Scientist: The target is the HTH-type transcriptional regulator SarZ from Malaciobacter.

Target sequence: MASKTSIIKKQNNTKTNPIYKIASKVYNLNELLKKEVEKLLSSYDIGFAELDLLIVLHEADKKVFKPSDLYDKLQFSSGGITKIIKRLEIKHYIKKEVFLDDLRSKPISITKKGQSLVLELFPKVIHLEKNIFSVLEFEELNITYKSLLKVIKSLK

Starting nanobody: QVQLVESGGGLVQAGGSLRLSCAASRSTFIIIEMGWYRQAPGKQRELVADISDDGITYYADSVKGRFTIARDNAKNTAYLQMNSLKPEDTAVYYCNAEIYFLGGRDLWGQGTQVTVSS

The two are predicted to dock like this:
Amino acid sequence: MASKTSIIKKQNNTKTNPIYKIASKVYNLNELLKKEVEKLLSSYDIGFAELDLLIVLHEADKKVFKPSDLYDKLQFSSGGITKIIKRLEIKHYIKKEVFLDDLRSKPISITKKGQSLVLELFPKVIHLEKNIFSVLEFEELNITYKSLLKVIKSLK
Amino acid sequence: QVQLVESGGGLVQAGGSLRLSCAASRSTFIIIEMGWYRQAPGKQRELVADISDDGITYYADSVKGRFTIARDNAKNTAYLQMNSLKPEDTAVYYCNAEIYFLGGRDLWGQGTQVTVSS
């Protein structure tokens, strides 16, 4: 496949080059979706990064994690995992495990309170996302999903 | 907690068939896509086939017409029928599932060896 990106760089005619328009809208939509979800989460006094960590702990095979095990599993954290852990511990959504002999750090686990929060938020986030995309008709939804999936799979 | 239970690999002669299965344990969240990647010694992991919860499929060019992916949503189980196997199909096959909550999150099986003898 010929490179599509290098050709576009040299032209200042948006009518003949929709690729930059698509990429621009994907970035913009991602940011707007995050903002809408953050509004929902503010009612629970948590943020994206905090919920991200709780989701990882909730769905994991093992009950206990070292903080170092979590870096590669988080989607929405750009850093400060120690800060996220402290915030969640203060709110009793996670706890530090004291009995393990760990040369680096004390491991953490999700509490029943933390699990309950994840379970409450899941249907609410789904409902919010469905409402946001409800501006699209069924055929538009189907084409949008298939097109994004095709591009995503080409990058895997 | 979600776990992927894989089965169906083994040794088969060229031209033969195998059927891989991957069952996802109970999940709180939606399982959007299920499929297989494979990795031969010294090579990068590559996507083989994938199927969404509404039946949209993808196949790598190297397996089109020989492999068929299917999914039973009631059992959270995907199946990969591999026909007309070639020695080049020899690899470890990894089940992959994408679960949904705040974007997609990939889960991986332990892998199943498929060996095609000539």
């Amino acid at each position: 496949m010929a490179s599509k990106t290098s050709i576009i760089k040299k032209q200042n005619n948006t009518k003949t080059n929709p690729i930059y328009k698509i990429a621009s809208k994907v970035y913009n939509l991602n940011e707007l979706l995050k903002k809408e979800v953050e509004k929902l989460l503010s009612s629970y006094d948590i943020g994206f990064a905090e919920l991200d960590l709780l989701i990882v702990l909730h769905e994991a095979d093992k009950k206990v994690f070292k903080p170092s095990d979590l870096y590669d599993k988080l989607q929405f954290s750009s850093g400060g995992i120690t800060k996220i852990i402290k915030r969640l511990e203060i709110k009793h959504y996670i706890k530090k495990e004291v009995f393990l002999d760990d040369l680096r750090s004390k491991p953490i686990s999700i509490t029943k309170k933390g699990q309950s929060l994840v379970l409450e938020l899941f249907p609410k986030v789904i409902h919010l996302e469905k409402n946001i995309f409800s501006v699209l008709e069924f055929e538009e939804l189907n084409i949008t999903y298939k097109s994004l999936l095709k591009v995503i799979k080409s990058l895997k | 907690q979600v776990q992927l239970v894989e089965s169906g690999g083994g040794l088969v002669q060229a031209g033969g068939s195998l059927r891989l299965s991957c069952a996802a344990s109970r999940s709180t969240f939606i399982i959007i896509e299920m499929g297989w990647y494979r990795q031969a010694p010294g090579k990068q992991r590559e996507l083989v086939a994938d199927i969404s919860d509404d039946g949209i499929t993808y196949y790598a060019d190297s397996v089109k017409g020989r492999f068929t992916i299917a999914r039973d949503n009631a059992k959270n189980t995907a199946y990969l029928q591999m026909n007309s196997l070639k020695p080049e199909d020899t690899a470890v096959y990894y089940c992959n599932a994408e679960i949904y909550f705040l974007g997609g999150r990939d889960l991986w099986g332990q892998g199943t060896q498929v060996t095609v003898s000539s």

All structures and outcomes here are computed predictions, not measurements.

What happens with the binder substitutions F29->L in CDR1 and R105->Q in CDR3?

Colleague: Predicted affinity falls. Leucine keeps the ring's contacts with target I55, E59 and F122 but loses H58 and V118. Neutral Q105 gives up arginine's salt bridge to target D52 and its packing against I55 and Q75, only grazing K73. Either loss could be responsible. The starting design remains the parent.

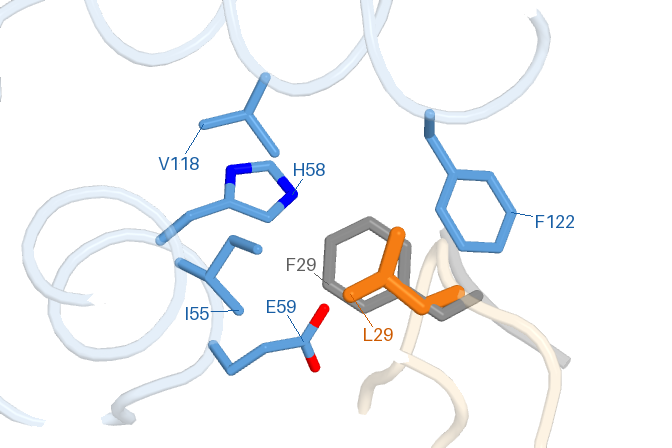
F29->L near target I55, H58, E59, V118 and F122, with the old side chain gray, the new one orange and target residues blue. Dashes in these pictures mark polar contacts in a single prediction; the text counts only contacts that most of the models share.

Scientist: How about S52->W in CDR2?

Colleague: It lowers predicted affinity, so serine stays. Serine touches target Y145, and tryptophan also reaches K146 and L149. However, binder E33 loses its hydrogen bond to target Y145, and binder I56 loses contact with the same ring. The bulky indole may disturb its neighbours.

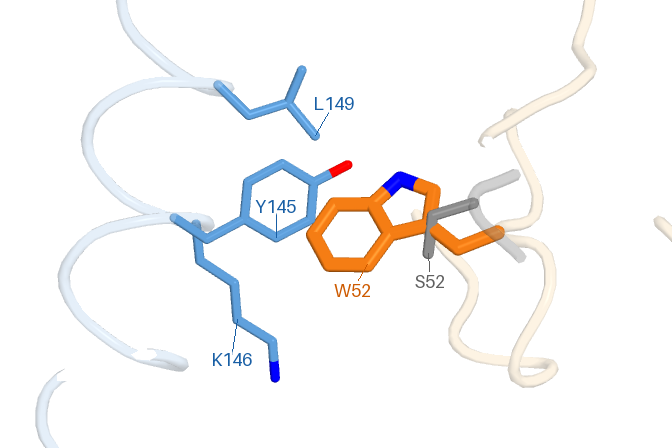
S52->W beside target Y145, K146 and L149.

Scientist: And G103->R in CDR3?

Colleague: Predicted affinity rises, and this mutant becomes the parent. Glycine only brushes target Q75, whereas arginine lays its long side chain against target F48. Binder R105 also gains contact with target K73. These additions apparently outweigh some hydrophobic packing lost by binder I30 and F101.

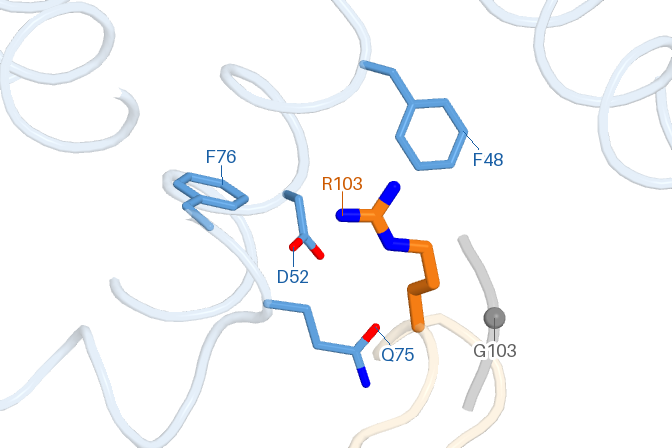
G103->R among target F48, D52, Q75 and F76.

Scientist: What do F29->Y in CDR1 and F101->M in CDR3 do together?

Colleague: They raise predicted affinity, and both carry forward. Tyrosine keeps most of phenylalanine's packing and adds a hydrogen bond to target H58. Flexible M101 stays against target I55 but trades F122 and V125 for V56 and E59. Elsewhere, the backbone of binder V2 bonds to target E59, and binder N96 and E98 engage target K156. Neither substitution can take the credit alone.

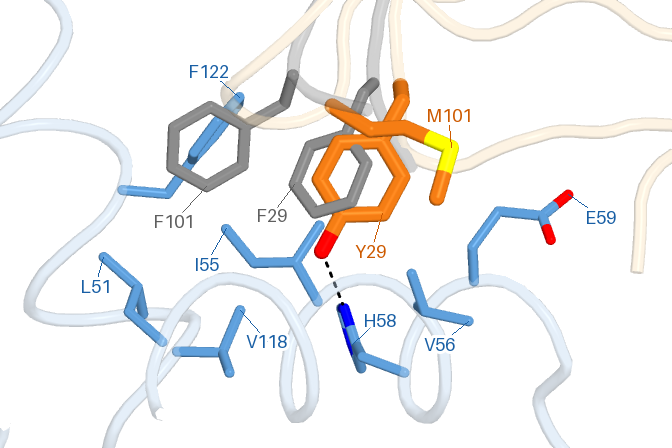
F29->Y and F101->M with target I55, V56, H58, E59 and F122.

Scientist: Suppose that parent takes Y29->L, plus Y100->V in CDR3.

Colleague: Predicted affinity falls sharply, so both tyrosines stay. L29 has no stable contact to replace tyrosine's hold on target I55, H58, E59 and F122. V100 still touches target F122 but loses I126 and the hydrogen bond to E129. Both replacements are shorter and lack a hydroxyl, which may leave them poorly matched to these partly polar surfaces.

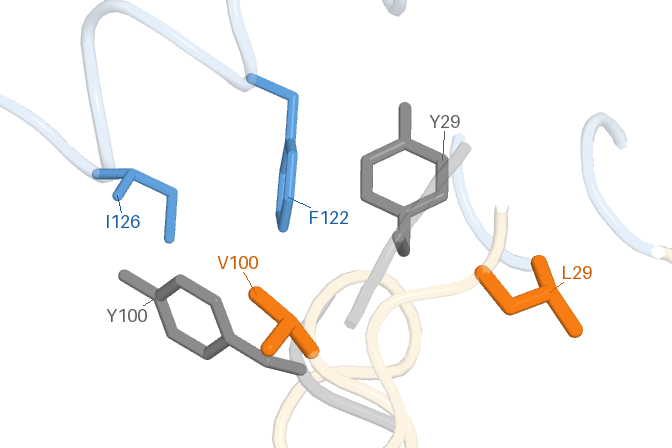
Y29->L and Y100->V near target F122 and I126, with the old binder laid onto the new pose.

Scientist: What about the adjacent CDR3 substitutions Y100->K and M101->P?

Colleague: There is a large fall in predicted affinity, and the parent stands. Lysine forms a salt bridge with target E129 but gives up tyrosine's packing against F122 and I126. Proline touches target F122 in place of methionine's I55, V56 and E59. It also restricts the backbone and might reshape the loop, though its effect cannot be separated from lysine's.

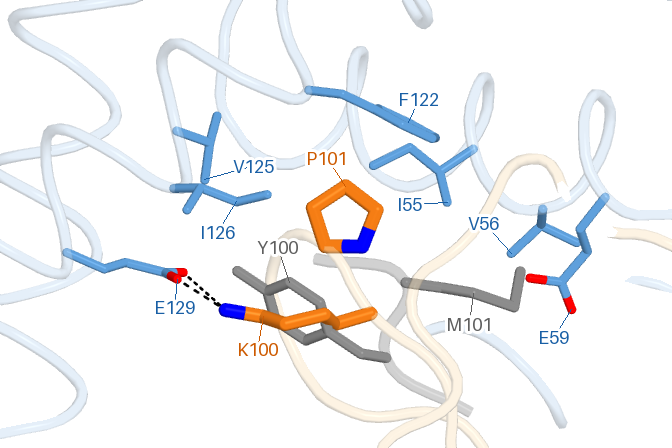
Y100->K and M101->P with target I55, V56, E59, F122, I126 and E129.

Scientist: How does R105->K fare on its own?

Colleague: Predicted affinity drops steeply, so arginine is kept. Lysine preserves the charge and the hydrogen bond to the backbone of target K73, but loses the salt bridge to D52. Arginine's broad guanidinium group probably spans both partners in a way lysine's amine does not. Farther away, binder Y29 loses its hold on target H58.

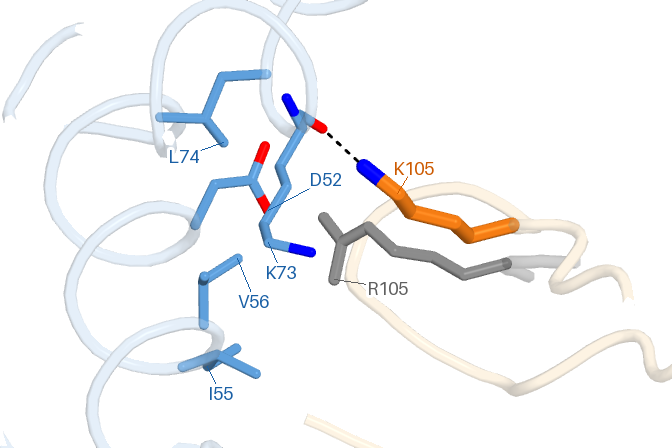
R105->K near target D52, I55, V56, K73 and L74.

Scientist: And Y58->L in CDR2 with E98->F in CDR3?

Colleague: Predicted affinity goes up, making this the new parent. Binder Y58 touches target L149 and bonds to the backbone of K146. Leucine gives up that bond but lies against target L149, K150 and K153, plausibly suiting the lysines' hydrocarbon stems. F98 loses glutamate's salt bridge to target K156 and makes little contact, while binder E33 gains a salt bridge and N96 a hydrogen bond to target K153. The benefit could come from either substitution.

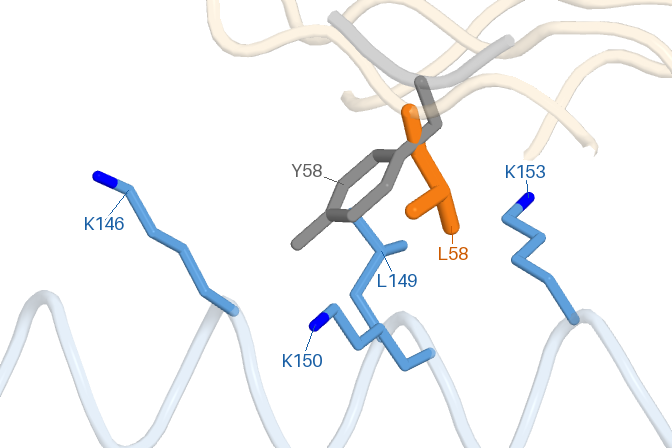
Y58->L beside target K146, L149, K150 and K153.

Scientist: What follows from E33->N in CDR1 with S52->Y?

Colleague: Predicted affinity falls a long way, and neither is kept. In the parent, E33 bonds to target Y145, touches L149 and pairs with K153, while binder S52 rests against that same tyrosine. The mutant cannot be placed reliably, so its contacts are unknown. Lost charge and crowding are possible causes.

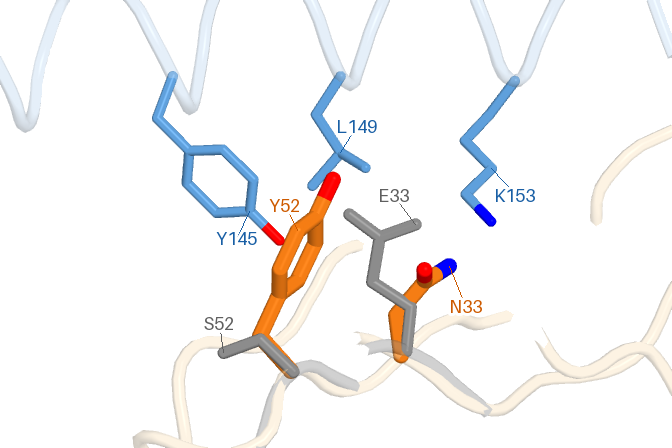
E33->N and S52->Y near target Y145, L149 and K153, with the mutant laid onto the parent's pose.

Scientist: What if E33->S is paired with M101->Q?

Colleague: Predicted affinity again falls heavily, leaving the parent in place. This mutant's binding position is also uncertain. Serine cannot reproduce the salt bridge to target K153, and glutamine is more polar than the methionine lying against target I55 and V56. Both mutants lacking E33 fare badly, which suggests it matters, but each carries another substitution.

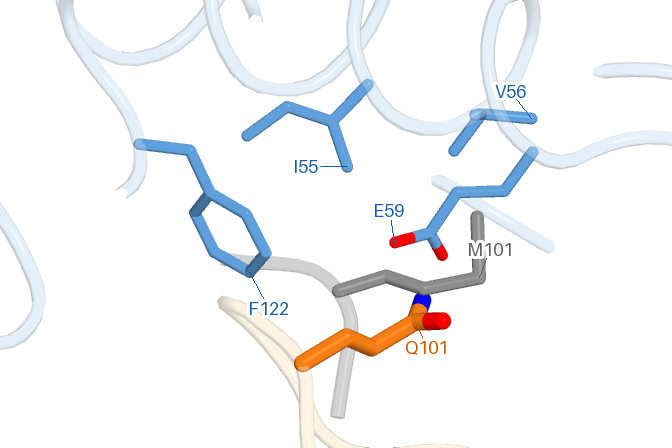
M101->Q with target I55, V56, E59 and F122.

Scientist: How about Y29->L with the reversion L58->Y?

Colleague: The fall in predicted affinity is large, and both are dropped. L29 only skims target E59, losing tyrosine's packing and its bond to target H58. The restored binder Y58 hardly reaches target K153 and lacks leucine's contacts with L149 and K150. Binder Y37 and N96 also lose hydrogen bonds to target K153. Both patches seem to loosen.

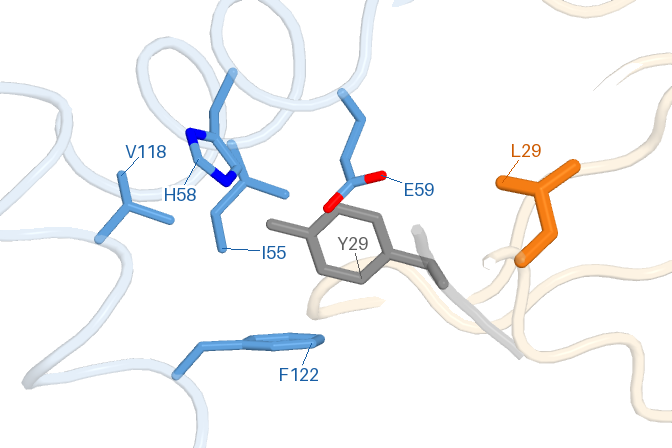
Y29->L near target I55, H58, E59, V118 and F122.

Scientist: What do Y100->W and R103->S do in CDR3?

Colleague: They reduce predicted affinity, so the parent is unchanged. Tryptophan keeps contact with target I126 but loses F122 and the bond to E129. In this parent, R103 touches target F48, forms a salt bridge with D52 and bonds to the backbone of K73. Serine offers just a hydrogen bond to target D52. Losses at either position could explain the result.

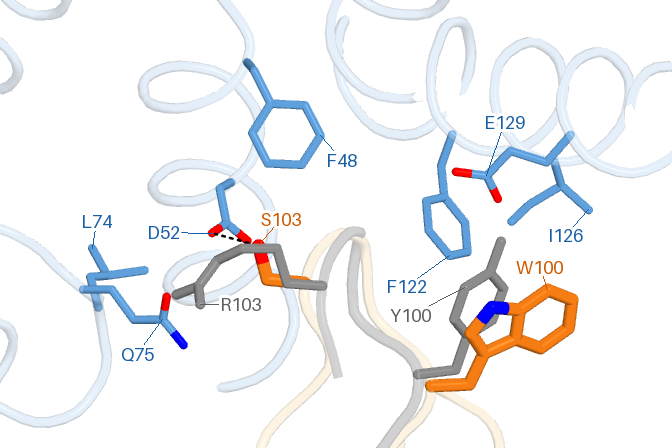
Y100->W and R103->S with target F48, D52, F122, I126 and E129.

Scientist: And S27->Q in CDR1 with S52->N?

Colleague: Predicted affinity declines, and both serines stay. Binder S27 only grazes target E59, while glutamine reaches D61. N52 keeps serine's contact with target Y145 and adds a hydrogen bond. Those local gains do not explain the fall. The cost may be indirect, since binder I56 loses target Y145 and binder V2 loses its bond to target E59.

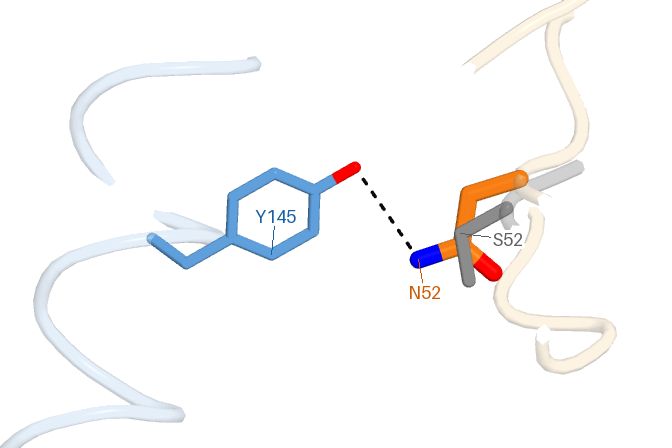
S52->N beside target Y145.

Scientist: What about S27->T together with L102->R in CDR3?

Colleague: Predicted affinity plunges, so neither carries forward. T27 makes no lasting contact, though serine has little to lose. Binder L102 sits among target F48, L51, D52, I55 and V125, a mostly hydrophobic patch. Arginine instead touches target F122 and pairs with E129. Leaving that patch is the likelier cause, although no mutant isolates it.

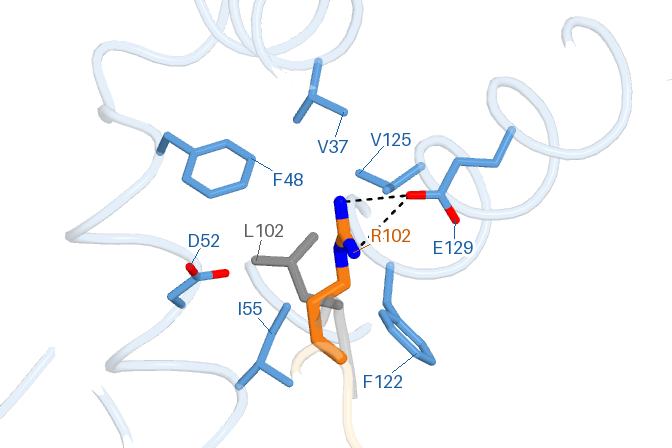
L102->R among target F48, D52, I55, F122, V125 and E129.

Scientist: How do Y29->D and R103->Y turn out?

Colleague: Predicted affinity falls far below the parent's. Aspartate removes the ring's packing and its bond to target H58, and puts a negative charge near target E59, where repulsion is likely. Y103 touches target K34, F48, D52 and Q75, but lacks arginine's salt bridge and backbone hydrogen bond. Both substitutions plausibly worsen the charge match.

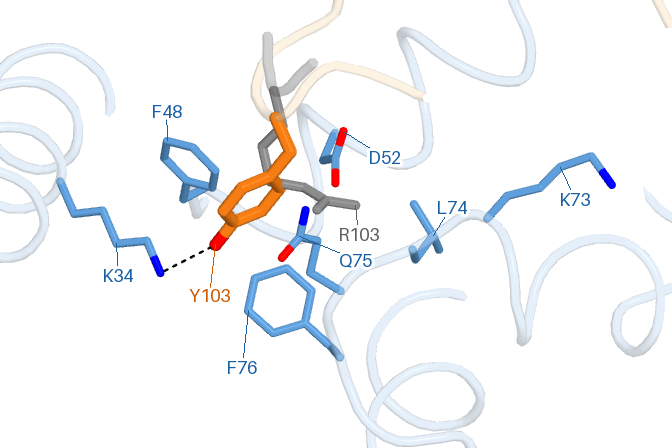
R103->Y near target K34, F48, D52, K73 and Q75.

Scientist: Which design is best overall?

Colleague: The current parent, carrying F29->Y, Y58->L, E98->F, F101->M and G103->R. Its predicted affinity is far above the starting design's, and its interface is modelled with confidence.

Final sequence: QVQLVESGGGLVQAGGSLRLSCAASRSTYIIIEMGWYRQAPGKQRELVADISDDGITLYADSVKGRFTIARDNAKNTAYLQMNSLKPEDTAVYYCNAFIYMLRGRDLWGQGTQVTVSS

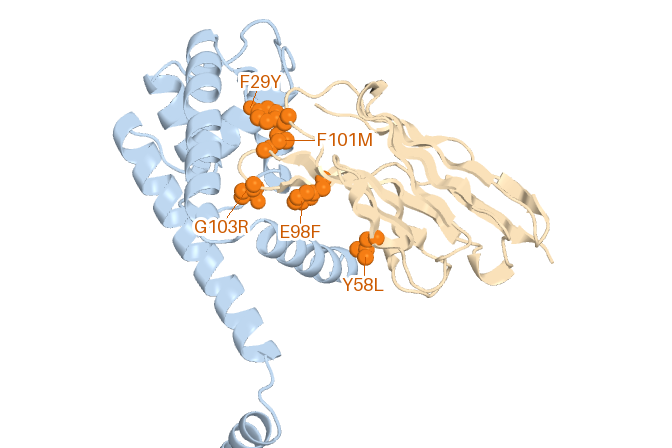
The final complex, with the target pale blue, the binder pale orange and side chains that differ from the start as orange spheres.

Scientist: So what does this target want from a binder?

Colleague: The predictions favor a CDR3 that combines hydrophobic packing with positive charge. Binder M101 and L102 cover the patch around target F48, L51, I55 and V56, while binder R103 and R105 pair with target D52 and bond to the backbone of K73. Tyrosines at binder positions 29 and 100 supply both packing and hydrogen bonds, to target H58 and E129 respectively. Along the target's C-terminal helix, the favored arrangement has acidic binder E33 and D50 meeting target K153, with leucine at binder position 58 and a small serine at 52.

The predictions argue against enlarging binder S52 or replacing R105, even with lysine. Less certainly, because the evidence comes from paired substitutions, they disfavor leucine or aspartate at binder position 29, a neutral residue at 33, proline or glutamine at 101, arginine at 102, and replacing Y100 or R103. A new contact is worth judging by what it displaces.